# Designing a minibinder against MarR, one mutant at a time

The target is the regulatory protein MarR from Thermodesulfobacteriota, possibly a single domain of it, and the binder is a minibinder of 90 residues.

Target sequence: MQTKDVIRFEQDSPIRRISRLSRLNMNSLAGPISAIGIARGTFPFVMEVLCREGVIQEDLSRLLSIDRAATARALKRLERDGLIERREDPADRRGKHVFPTDRTRDLCGDILGILTQQKEALFNGFDEGERALFLRMLDRVIDNMGAPTSP

Starting binder sequence: GRSDFMYMVELIDLMLAAARIVSKFNPELGKELSEIAKRGMKGGPKNVEEYFKEVIEELKKHADNPRVREIIEELEREFEKAKKKYEASR

Computed backbone of the complex, before any changes:
């Protein structure tokens, strides 16, 4: 690693690079996801509900780092669109459990196809070693940010 | 625990990774594996295991190649991990 490469790649802050990638990724998914009937901005909730059927609504806000009011609005929209159901927990009156509907389950193949095309675009021009290295480095960064916090 | 959807995602991703690796030395086989994975996506979570096993069986037809045998071994190892997590959540 040459000194000029170390200095050069710090010019456009790593934090700014991560933010830009996140925005570009979500923007490129917006059209295809909307075309299969999932309202703009609600896709992260659909994904989380598919991954964790029966998740408590409060936990969705925490898991996605999205405030409680925005979470409630997204879930109301998804419920109105027939993509989720919310059920009361008799043992915990403060928590509603969120489930995908059959309509959402029927979209699984389409969702996965869209995500697969996005991954192909993301790694366009990468060989398999570069792809694996990038993913390994990304996991290291994620682990640094997800390390146990002080109380 | 793993939902039906996450199990489907894991198995499809394994099939597609195998297809990409194989395509470097046997493009026609790589294309065949990709087509199986696409059918697996359309088949949904209930049927994904059948398509994963189909990928393994197709690879076994080329097991005279040491690289193919290595891919089969890695796929089978990752499949057992994914299946154990999925079954533990049911």
């Amino acid at each position: 690693m040459q000194t000029k490469d170390v200095i050069r790649f710090e010019q456009d802050s790593p934090i700014r690079r991560i933010s830009r990638l996140s925005r570009l990724n979500m923007n490129s998914l917006a059209g295809p996801i909307s075309a299969i009937g999932i309202a703009r901005g609600t896709f992260p909730f659909v994904m989380e509900v598919l991954c964790r059927e029966g998740v408590i609504q409060e936990d969705l806000s925490r898991l996605l780092s999205i405030d409680r009011a925005a979470t409630a609005r997204a879930l109301k929209r998804l419920e109105r669109d027939g993509l989720i159901e919310r059920r009361e927990d008799p043992a915990d009156r403060r928590g509603k459990h969120v489930f995908p509907t059959d309509r959402t389950r029927d979209l699984c193949g389409d969702i996965l196809g869209i995500l697969t095309q996005q991954k192909e675009a993301l790694f366009n021009g990468f060989d398999e070693g570069e792809r694996a290295l990038f993913l390994r480095m990304l996991d290291r960064v994620i682990d640094n940010m997800g390390a146990p916090t002080s109380p | 625990g793993r939902s039906d959807f996450m199990y489907m995602v894991e198995l499809i991703d394994l099939m597609l990774a195998a297809a990409r690796i194989v395509s470097k030395f046997n493009p026609e086989l790589g294309k065949e594996l990709s087509e199986i994975a696409k059918r697996g996506m359309k088949g949904g979570p209930k049927n994904v295991e059948e398509y994963f096993k189909e990928v393994i069986e197709e690879l076994k037809k080329h097991a005279d190649n040491p690289r193919v045998r290595e891919i089969i071994e890695e796929l089978e190892r990752e499949f057992e991990k994914a299946k154990k997590k999925y079954e533990a959540s049911r």

All structures here are computed models, and the effects of the substitutions were likewise worked out from interface scores, not measured in an experiment.

## The loop and the first turns of helix 1

What happens if the starting design takes three substitutions together, S3R in its N-terminal loop and D13Q and R20H along helix 1?

Prediction: the combination is expected to reduce affinity greatly, so the starting design remains the running best. In that design, S3 hydrogen-bonds to the backbone of the target's L50 and rests against C51. D13 forms a salt bridge with K119, and R20 forms one with E128 while lying close to the like-charged R131. The mutant's own placement is not modelled reliably, so its new contacts can't be read. One likely factor is charge, since Q13 can no longer pair with K119, but the three effects can't be separated.

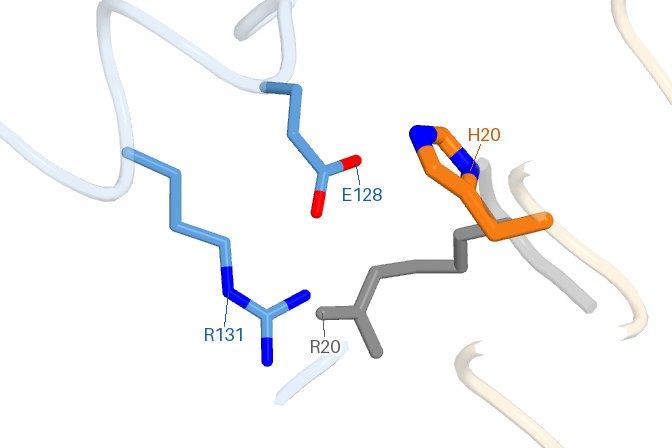
Close-up of R20H, with the old side chain in gray, the new one in orange and target residues E128 and R131 in blue. Only one of the repeated predictions is pictured each time, with dashes for its possible hydrogen bonds; some don't hold up in repeat predictions, and the text doesn't count them.

Would M6Y, M8K and D13E, all on helix 1, do better together?

Prediction: this mutant is inferior by the score, and the starting design is kept. Before the change, M6 packs against the target's C51, M8 against C108 and L112, and D13 pairs with K119. The model gives no dependable position for the new side chains. D13E keeps the negative charge, so the more suspect change is M8K, which would bring a charged group to a greasy patch. That is an inference, and M6Y may matter too.

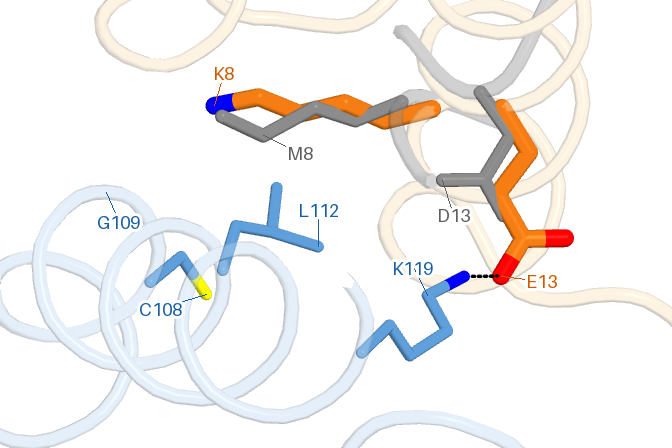
Close-up of M8K and D13E beside target residues C108, G109, L112 and K119.

Position 3 can also be tested alone. What does S3D do?

Prediction: a loss in affinity, so S3 stays. Serine's hydrogen bond to the backbone of L50 disappears, and D3 makes only slight contact with C51, where S3 had packed. With no other substitution present, the loss belongs to this position. The small, neutral serine probably suits the spot better than a charged side chain does.

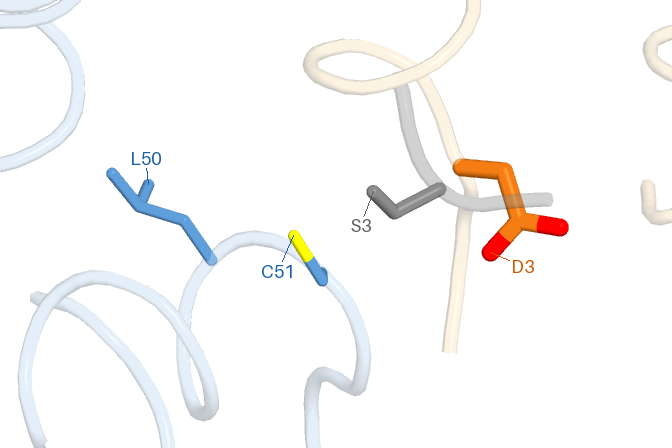
Close-up of S3D beside target residues L50 and C51.

What if position 3 becomes proline, in a mutant that combines S3P with L16M and R20Q?

Prediction: the modelled interaction gets weaker, and the running best is unchanged. Proline's side chain cannot make the hydrogen bond that S3 makes to L50. Further along helix 1, L16 had packed on the target's T116, and R20 had paired with E128. No trustworthy pose emerges for the mutant, so how much each substitution contributes remains open.

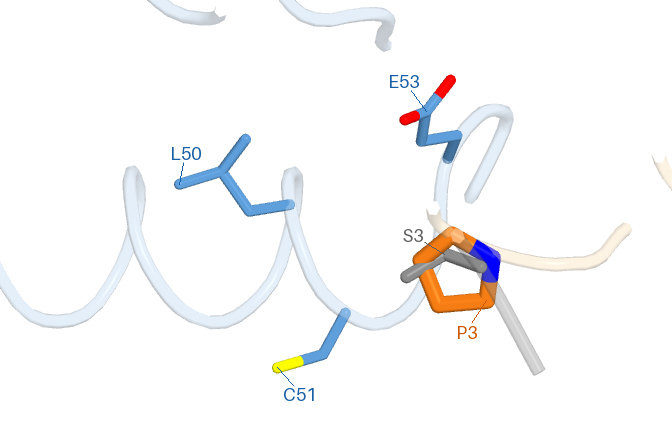
Close-up of S3P beside target residues L50, C51 and E53.

Helix 1 also carries F5, which lies against M47, L50, C51 and C108 of the target. What do F5V, M8I and D13Y do as a set?

Prediction: a large loss, with the starting design still in front. F5V swaps a broad aromatic ring for a much smaller side chain, and D13Y removes the charge that pairs with K119. Either could plausibly hurt. M8I is a milder change, from one hydrophobic residue to another. The mutant's pose is too uncertain to show which contacts survive, and the set can't be split into separate effects.

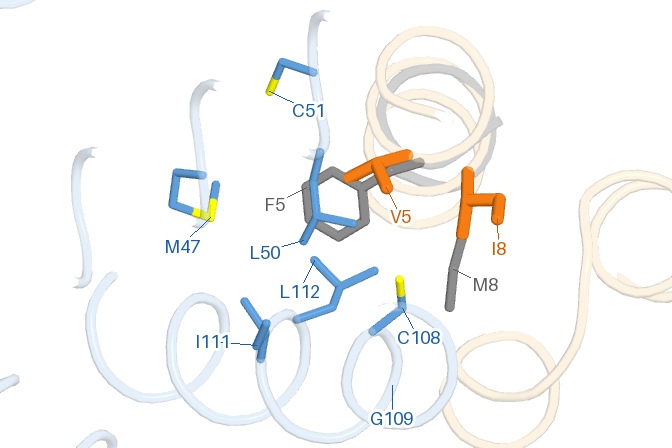
Close-up of F5V and M8I, with the mutant laid onto the earlier design's pose, beside target residues M47, L50, C51, C108, G109, I111 and L112.

## Helix 1 facing L112

V9 sits on helix 1 and packs against the target's L112. What if it is trimmed to alanine, V9A?

Prediction: the substitution is expected to enhance affinity, and the mutant becomes the running best. A9 itself now makes only light contact with L112, and I12 loses its packing there. F5, however, extends its contacts to I111 and L112. The wider reach of F5 may make up for what is lost, though the contacts alone don't settle it.

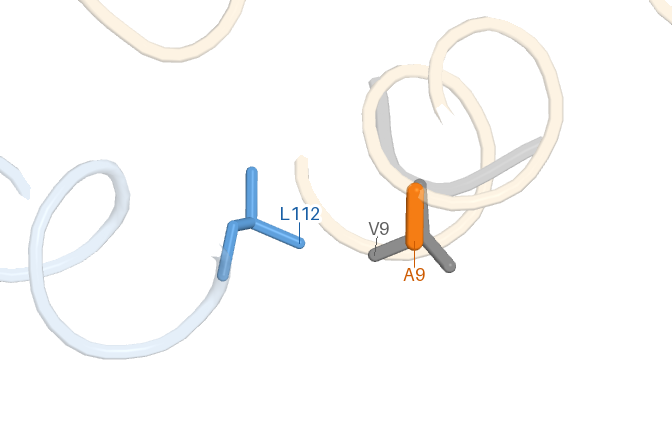
Close-up of V9A beside target residue L112.

Next come three charge-related substitutions: D4E and A17K on helix 1, and E32K on helix 2. Do they help as a group?

Prediction: yes, the mutant is superior by the score and is carried forward. D4 had been near the target's E53, a clash of like charges. E4 instead lightly touches R105, which has the opposite charge. K17 makes slight contact with the acidic E128, where A17 had no steady contact. K32 touches nothing on the target, as was true of E32. Better-matched charge is a reasonable reading, but the gain belongs to the group.

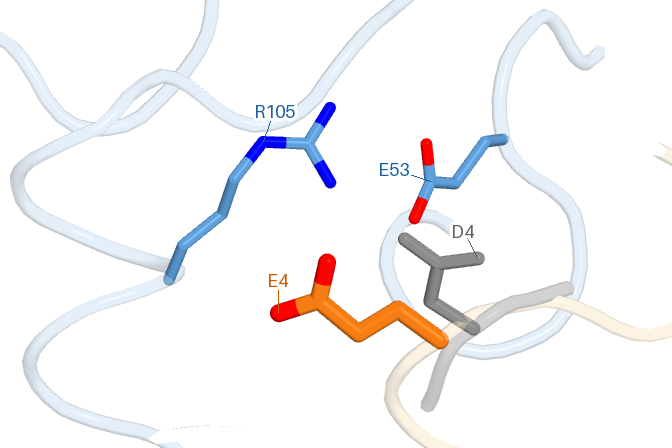
Close-up of D4E beside target residues E53 and R105.

How does the running best respond to E4M, M6F and R20K, all on helix 1?

Prediction: affinity is expected to fall sharply, and the mutant is set aside. M4 does pack on R105, but F6 leaves C51 and only grazes P151. K20 keeps its positive charge, yet its salt bridge with E128 is gone while the like charge of R131 remains close. Elsewhere, L16 loses T116 and M41 on helix 2 loses L112. The losses are spread across the interface, so no single substitution can be blamed.

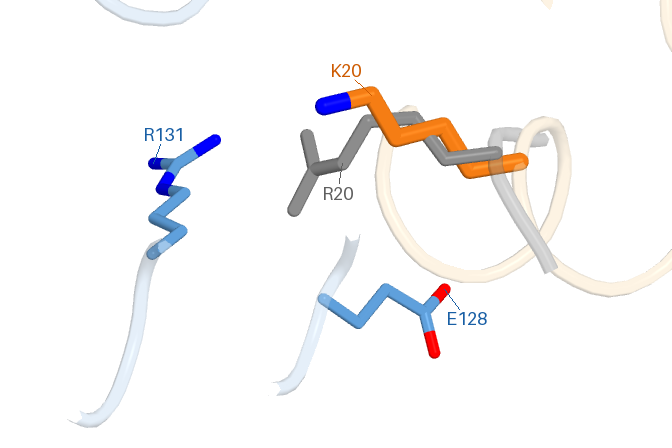
Close-up of R20K beside target residues E128 and R131.

F5 now touches M47, L50, C51, C108, I111 and L112. Does it tolerate a hydroxyl group, as in F5Y?

Prediction: affinity is expected to stay about level, and F5 is retained. Y5 keeps every one of those contacts except L112, and I12 picks up packing on L112 instead. Since tyrosine preserves the aromatic ring, the similar result makes sense: the ring probably does most of the work here.

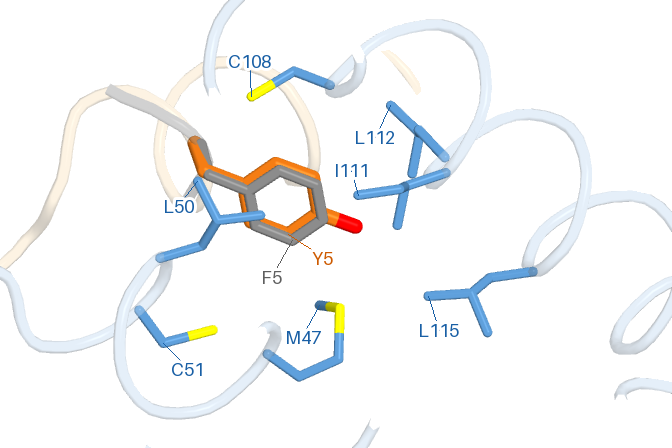
Close-up of F5Y beside target residues M47, L50, C51, C108, I111, L112 and L115.

What if the far half of the helix 1 contact is altered with L16K, K17L and R20Q?

Prediction: a large predicted loss, and the running best stands. K16 only skims T116, where L16 had packed, and L17 has no steady contact. Q20 has none either, so the salt bridge to E128 is lost. D13 also lets go of K119. Two gains appear, a salt bridge from E4 to R105 and packing of P45 on C108, but they don't offset the rest. Losing R20's charge beside E128 is a likely contributor, not a proven one.

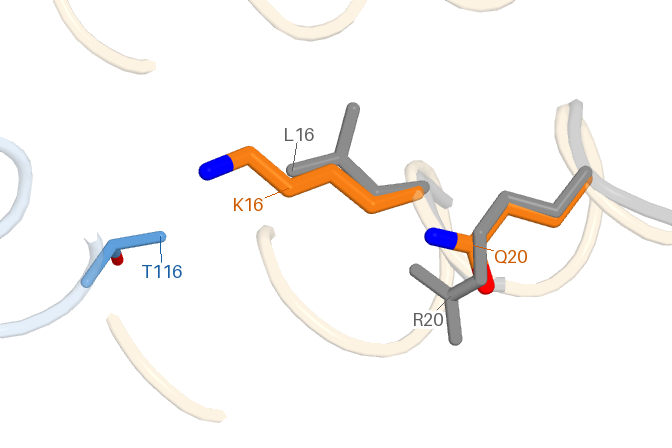
Close-up of R20Q and L16K, with the old binder laid onto the new pose, beside target residue T116.

## A charged contact on helix 2

K42, on helix 2, forms a salt bridge with the target's D110. What does K42Q cost?

Prediction: almost nothing by the score, and K42 is kept. Glutamine is neutral, and Q42 makes no steady contact with the target. As this is the only substitution, the result suggests that the K42 salt bridge adds little to the modelled affinity.

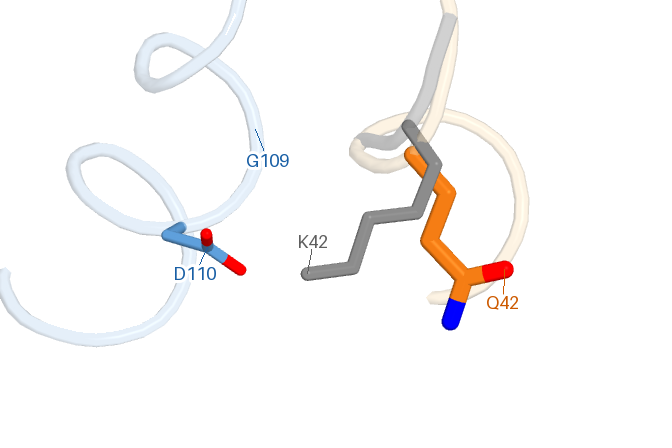
Close-up of K42Q beside target residues G109 and D110.

## Helix 1 and the greasy patch

Alanine now stands at position 9. Would a larger hydrophobic residue, A9L, use the space better?

Prediction: no clear change, so A9 stays. L9 packs properly on L112, where A9 only brushes it, yet the score hardly moves. More contact at this point brings no benefit. Because leucine is larger than valine too, size alone can't explain the earlier gain from V9A.

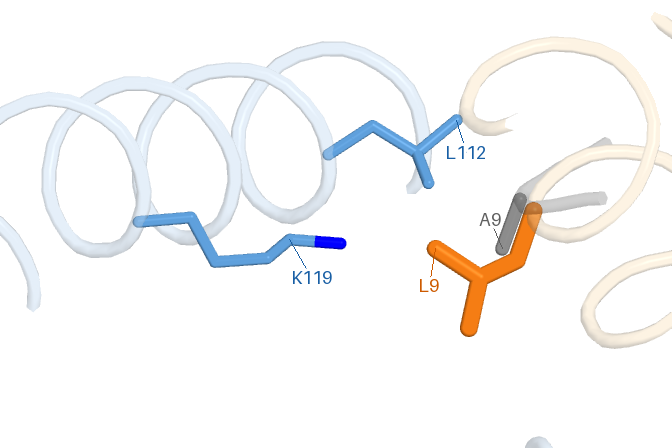
Close-up of A9L beside target residues L112 and K119.

M8 at this stage packs on L112. What happens when M8F is joined by N47K and L59A, both on helix 3?

Prediction: a gain in affinity, and this mutant is the new running best. F8 packs on C108, G109 and L112, a broader contact than methionine had. Neither helix 3 position touches the target before or after. There is some reshuffling: I12 gains L112 and P45 gains C108, while F5 gives up C51 and L112, and L16 gives up T116. The larger aromatic side chain at position 8 is the likeliest source of the gain, but the other two substitutions were never tested apart from it.

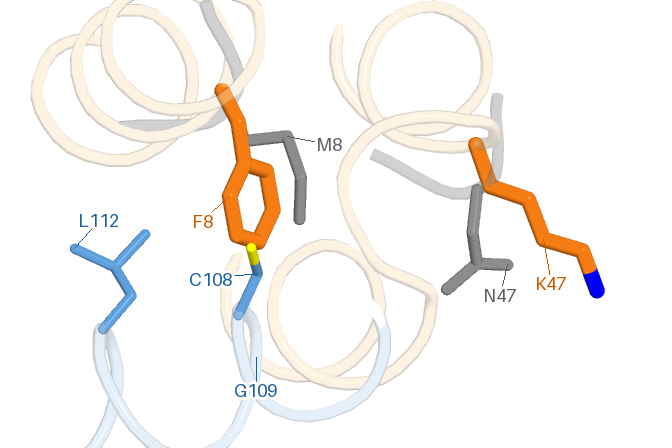
Close-up of M8F and N47K beside target residues C108, G109 and L112.

## Helix 2 over G109 and T116

M41, on helix 2, packs on L112, G113 and T116. How does M41I compare?

Prediction: the modelled interaction gets stronger, and I41 is carried forward. Isoleucine keeps T116, gains G109 and gives up L112 and G113, while F5 regains L112. This single substitution earns the credit itself. The contacts are exchanged more than increased, so they don't fully explain the improvement.

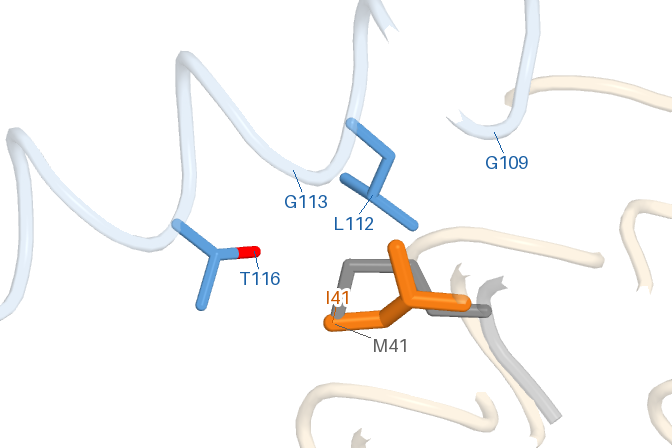
Close-up of M41I beside target residues G109, L112, G113 and T116.

## Along the length of helix 1

Can three helix 1 residues change at once, with E4Q, I12A and I21L?

Prediction: the score barely shifts, so the running best is left as it is. Q4 lightly touches E53 and R105, just as E4 did, and L21 packs on E128 as I21 did. A12 only grazes L112, where I12 had packed. K38 gains a salt bridge with E120, which may offset that. The trio looks neutral overall, though opposing effects could be hidden within it.

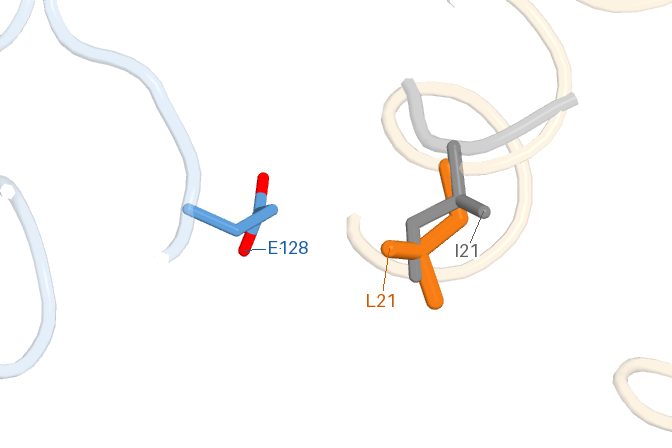
Close-up of I21L beside target residue E128.

What about R2F in the loop, together with F5I and I12Y on helix 1?

Prediction: this mutant is far inferior by the score and is not adopted. R2 had only light contact with P151, whereas F5 was packed on M47, L50, C108, I111 and L112, and I12 on L112. The new pose is not reliable enough to interpret. F5I removes an aromatic ring from the middle of those contacts, which may well weaken binding, but it is not isolated here.

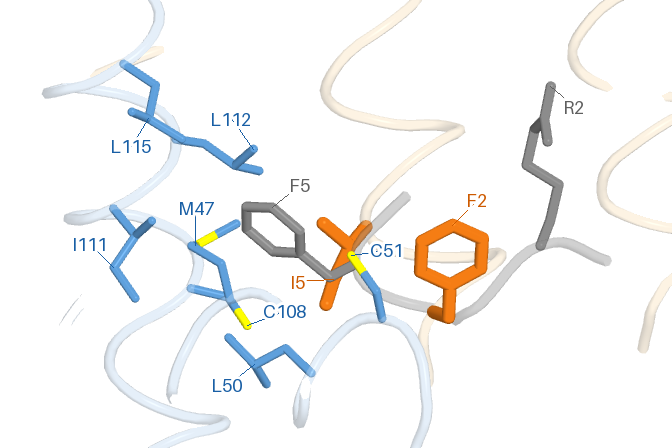
Close-up of F5I and R2F beside target residues M47, L50, C51, C108, I111, L112 and L115.

Finally, what do F5L and R20D on helix 1 do alongside I41Y on helix 2?

Prediction: a steep drop in affinity, leaving the running best in place. R20D reverses a charge, setting a negative side chain where R20 had paired with the negative E128. F5L again gives up the ring, and I41Y replaces the isoleucine that packs on G109 and T116. The model offers no firm placement, so the charge reversal is only one plausible cause among three.

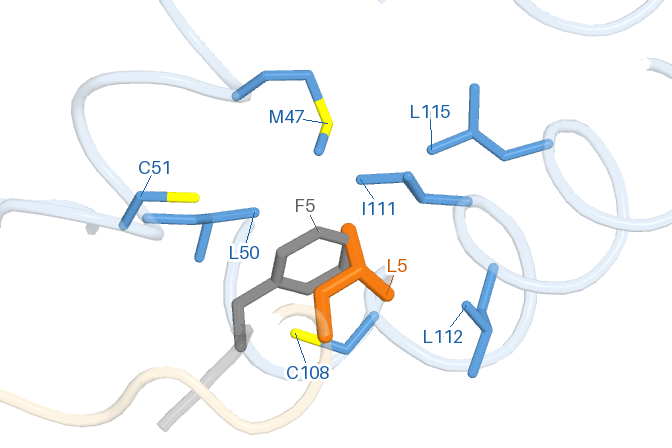
Close-up of F5L beside target residues M47, L50, C51, C108, I111, L112 and L115.

The best design overall is therefore the M41I mutant, which also carries D4E, V9A, A17K, E32K, M8F, N47K and L59A. It is predicted to bind far better than the starting design.

Final binder sequence: GRSEFMYFAELIDLMLKAARIVSKFNPELGKKLSEIAKRGIKGGPKKVEEYFKEVIEEAKKHADNPRVREIIEELEREFEKAKKKYEASR

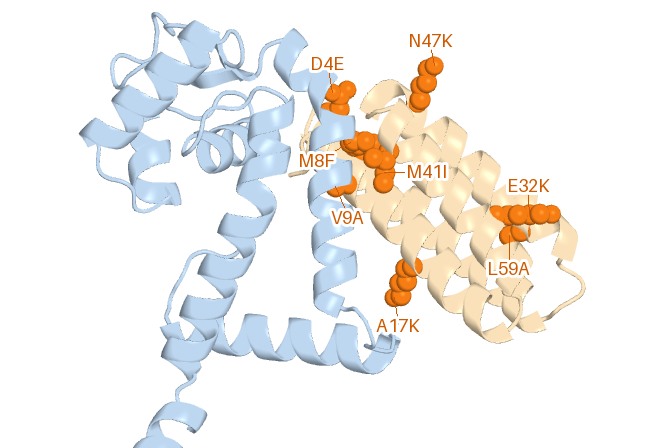
The whole final complex, with the target in pale blue, the binder in pale orange and the side chains that differ from the start as orange spheres.

## What this target wants from a binder

The predictions favor a mostly hydrophobic face on helix 1, set against the target's M47, L50, C108, I111 and L112. Position 5 is central to it. An aromatic residue fits there, with F and Y about equal, while every mutant with V, I or L scored far worse, always in company with other substitutions. Position 8 seems to favor F, and the mutants with K or I there lost. At position 9, alanine is enough, and more bulk brings no clear gain.

Around this patch, polar and charged residues have specific partners. A small, neutral serine at position 3 suits the backbone of L50 and the neighboring C51; aspartate alone is predicted to be worse, and the mutants with R or P also lost. D13 faces K119, and R20 faces E128. Every mutant that altered either residue scored worse, even when the charge was kept, but always with other changes alongside, so keeping both is a cautious choice and not a proven rule. The K42 salt bridge with D110, by contrast, looks dispensable.

On helix 2, isoleucine at position 41 is favored over methionine against G109 and T116. The things to avoid are shrinking the ring at position 5, placing charge at position 3, and assuming that each added contact will improve the predicted affinity.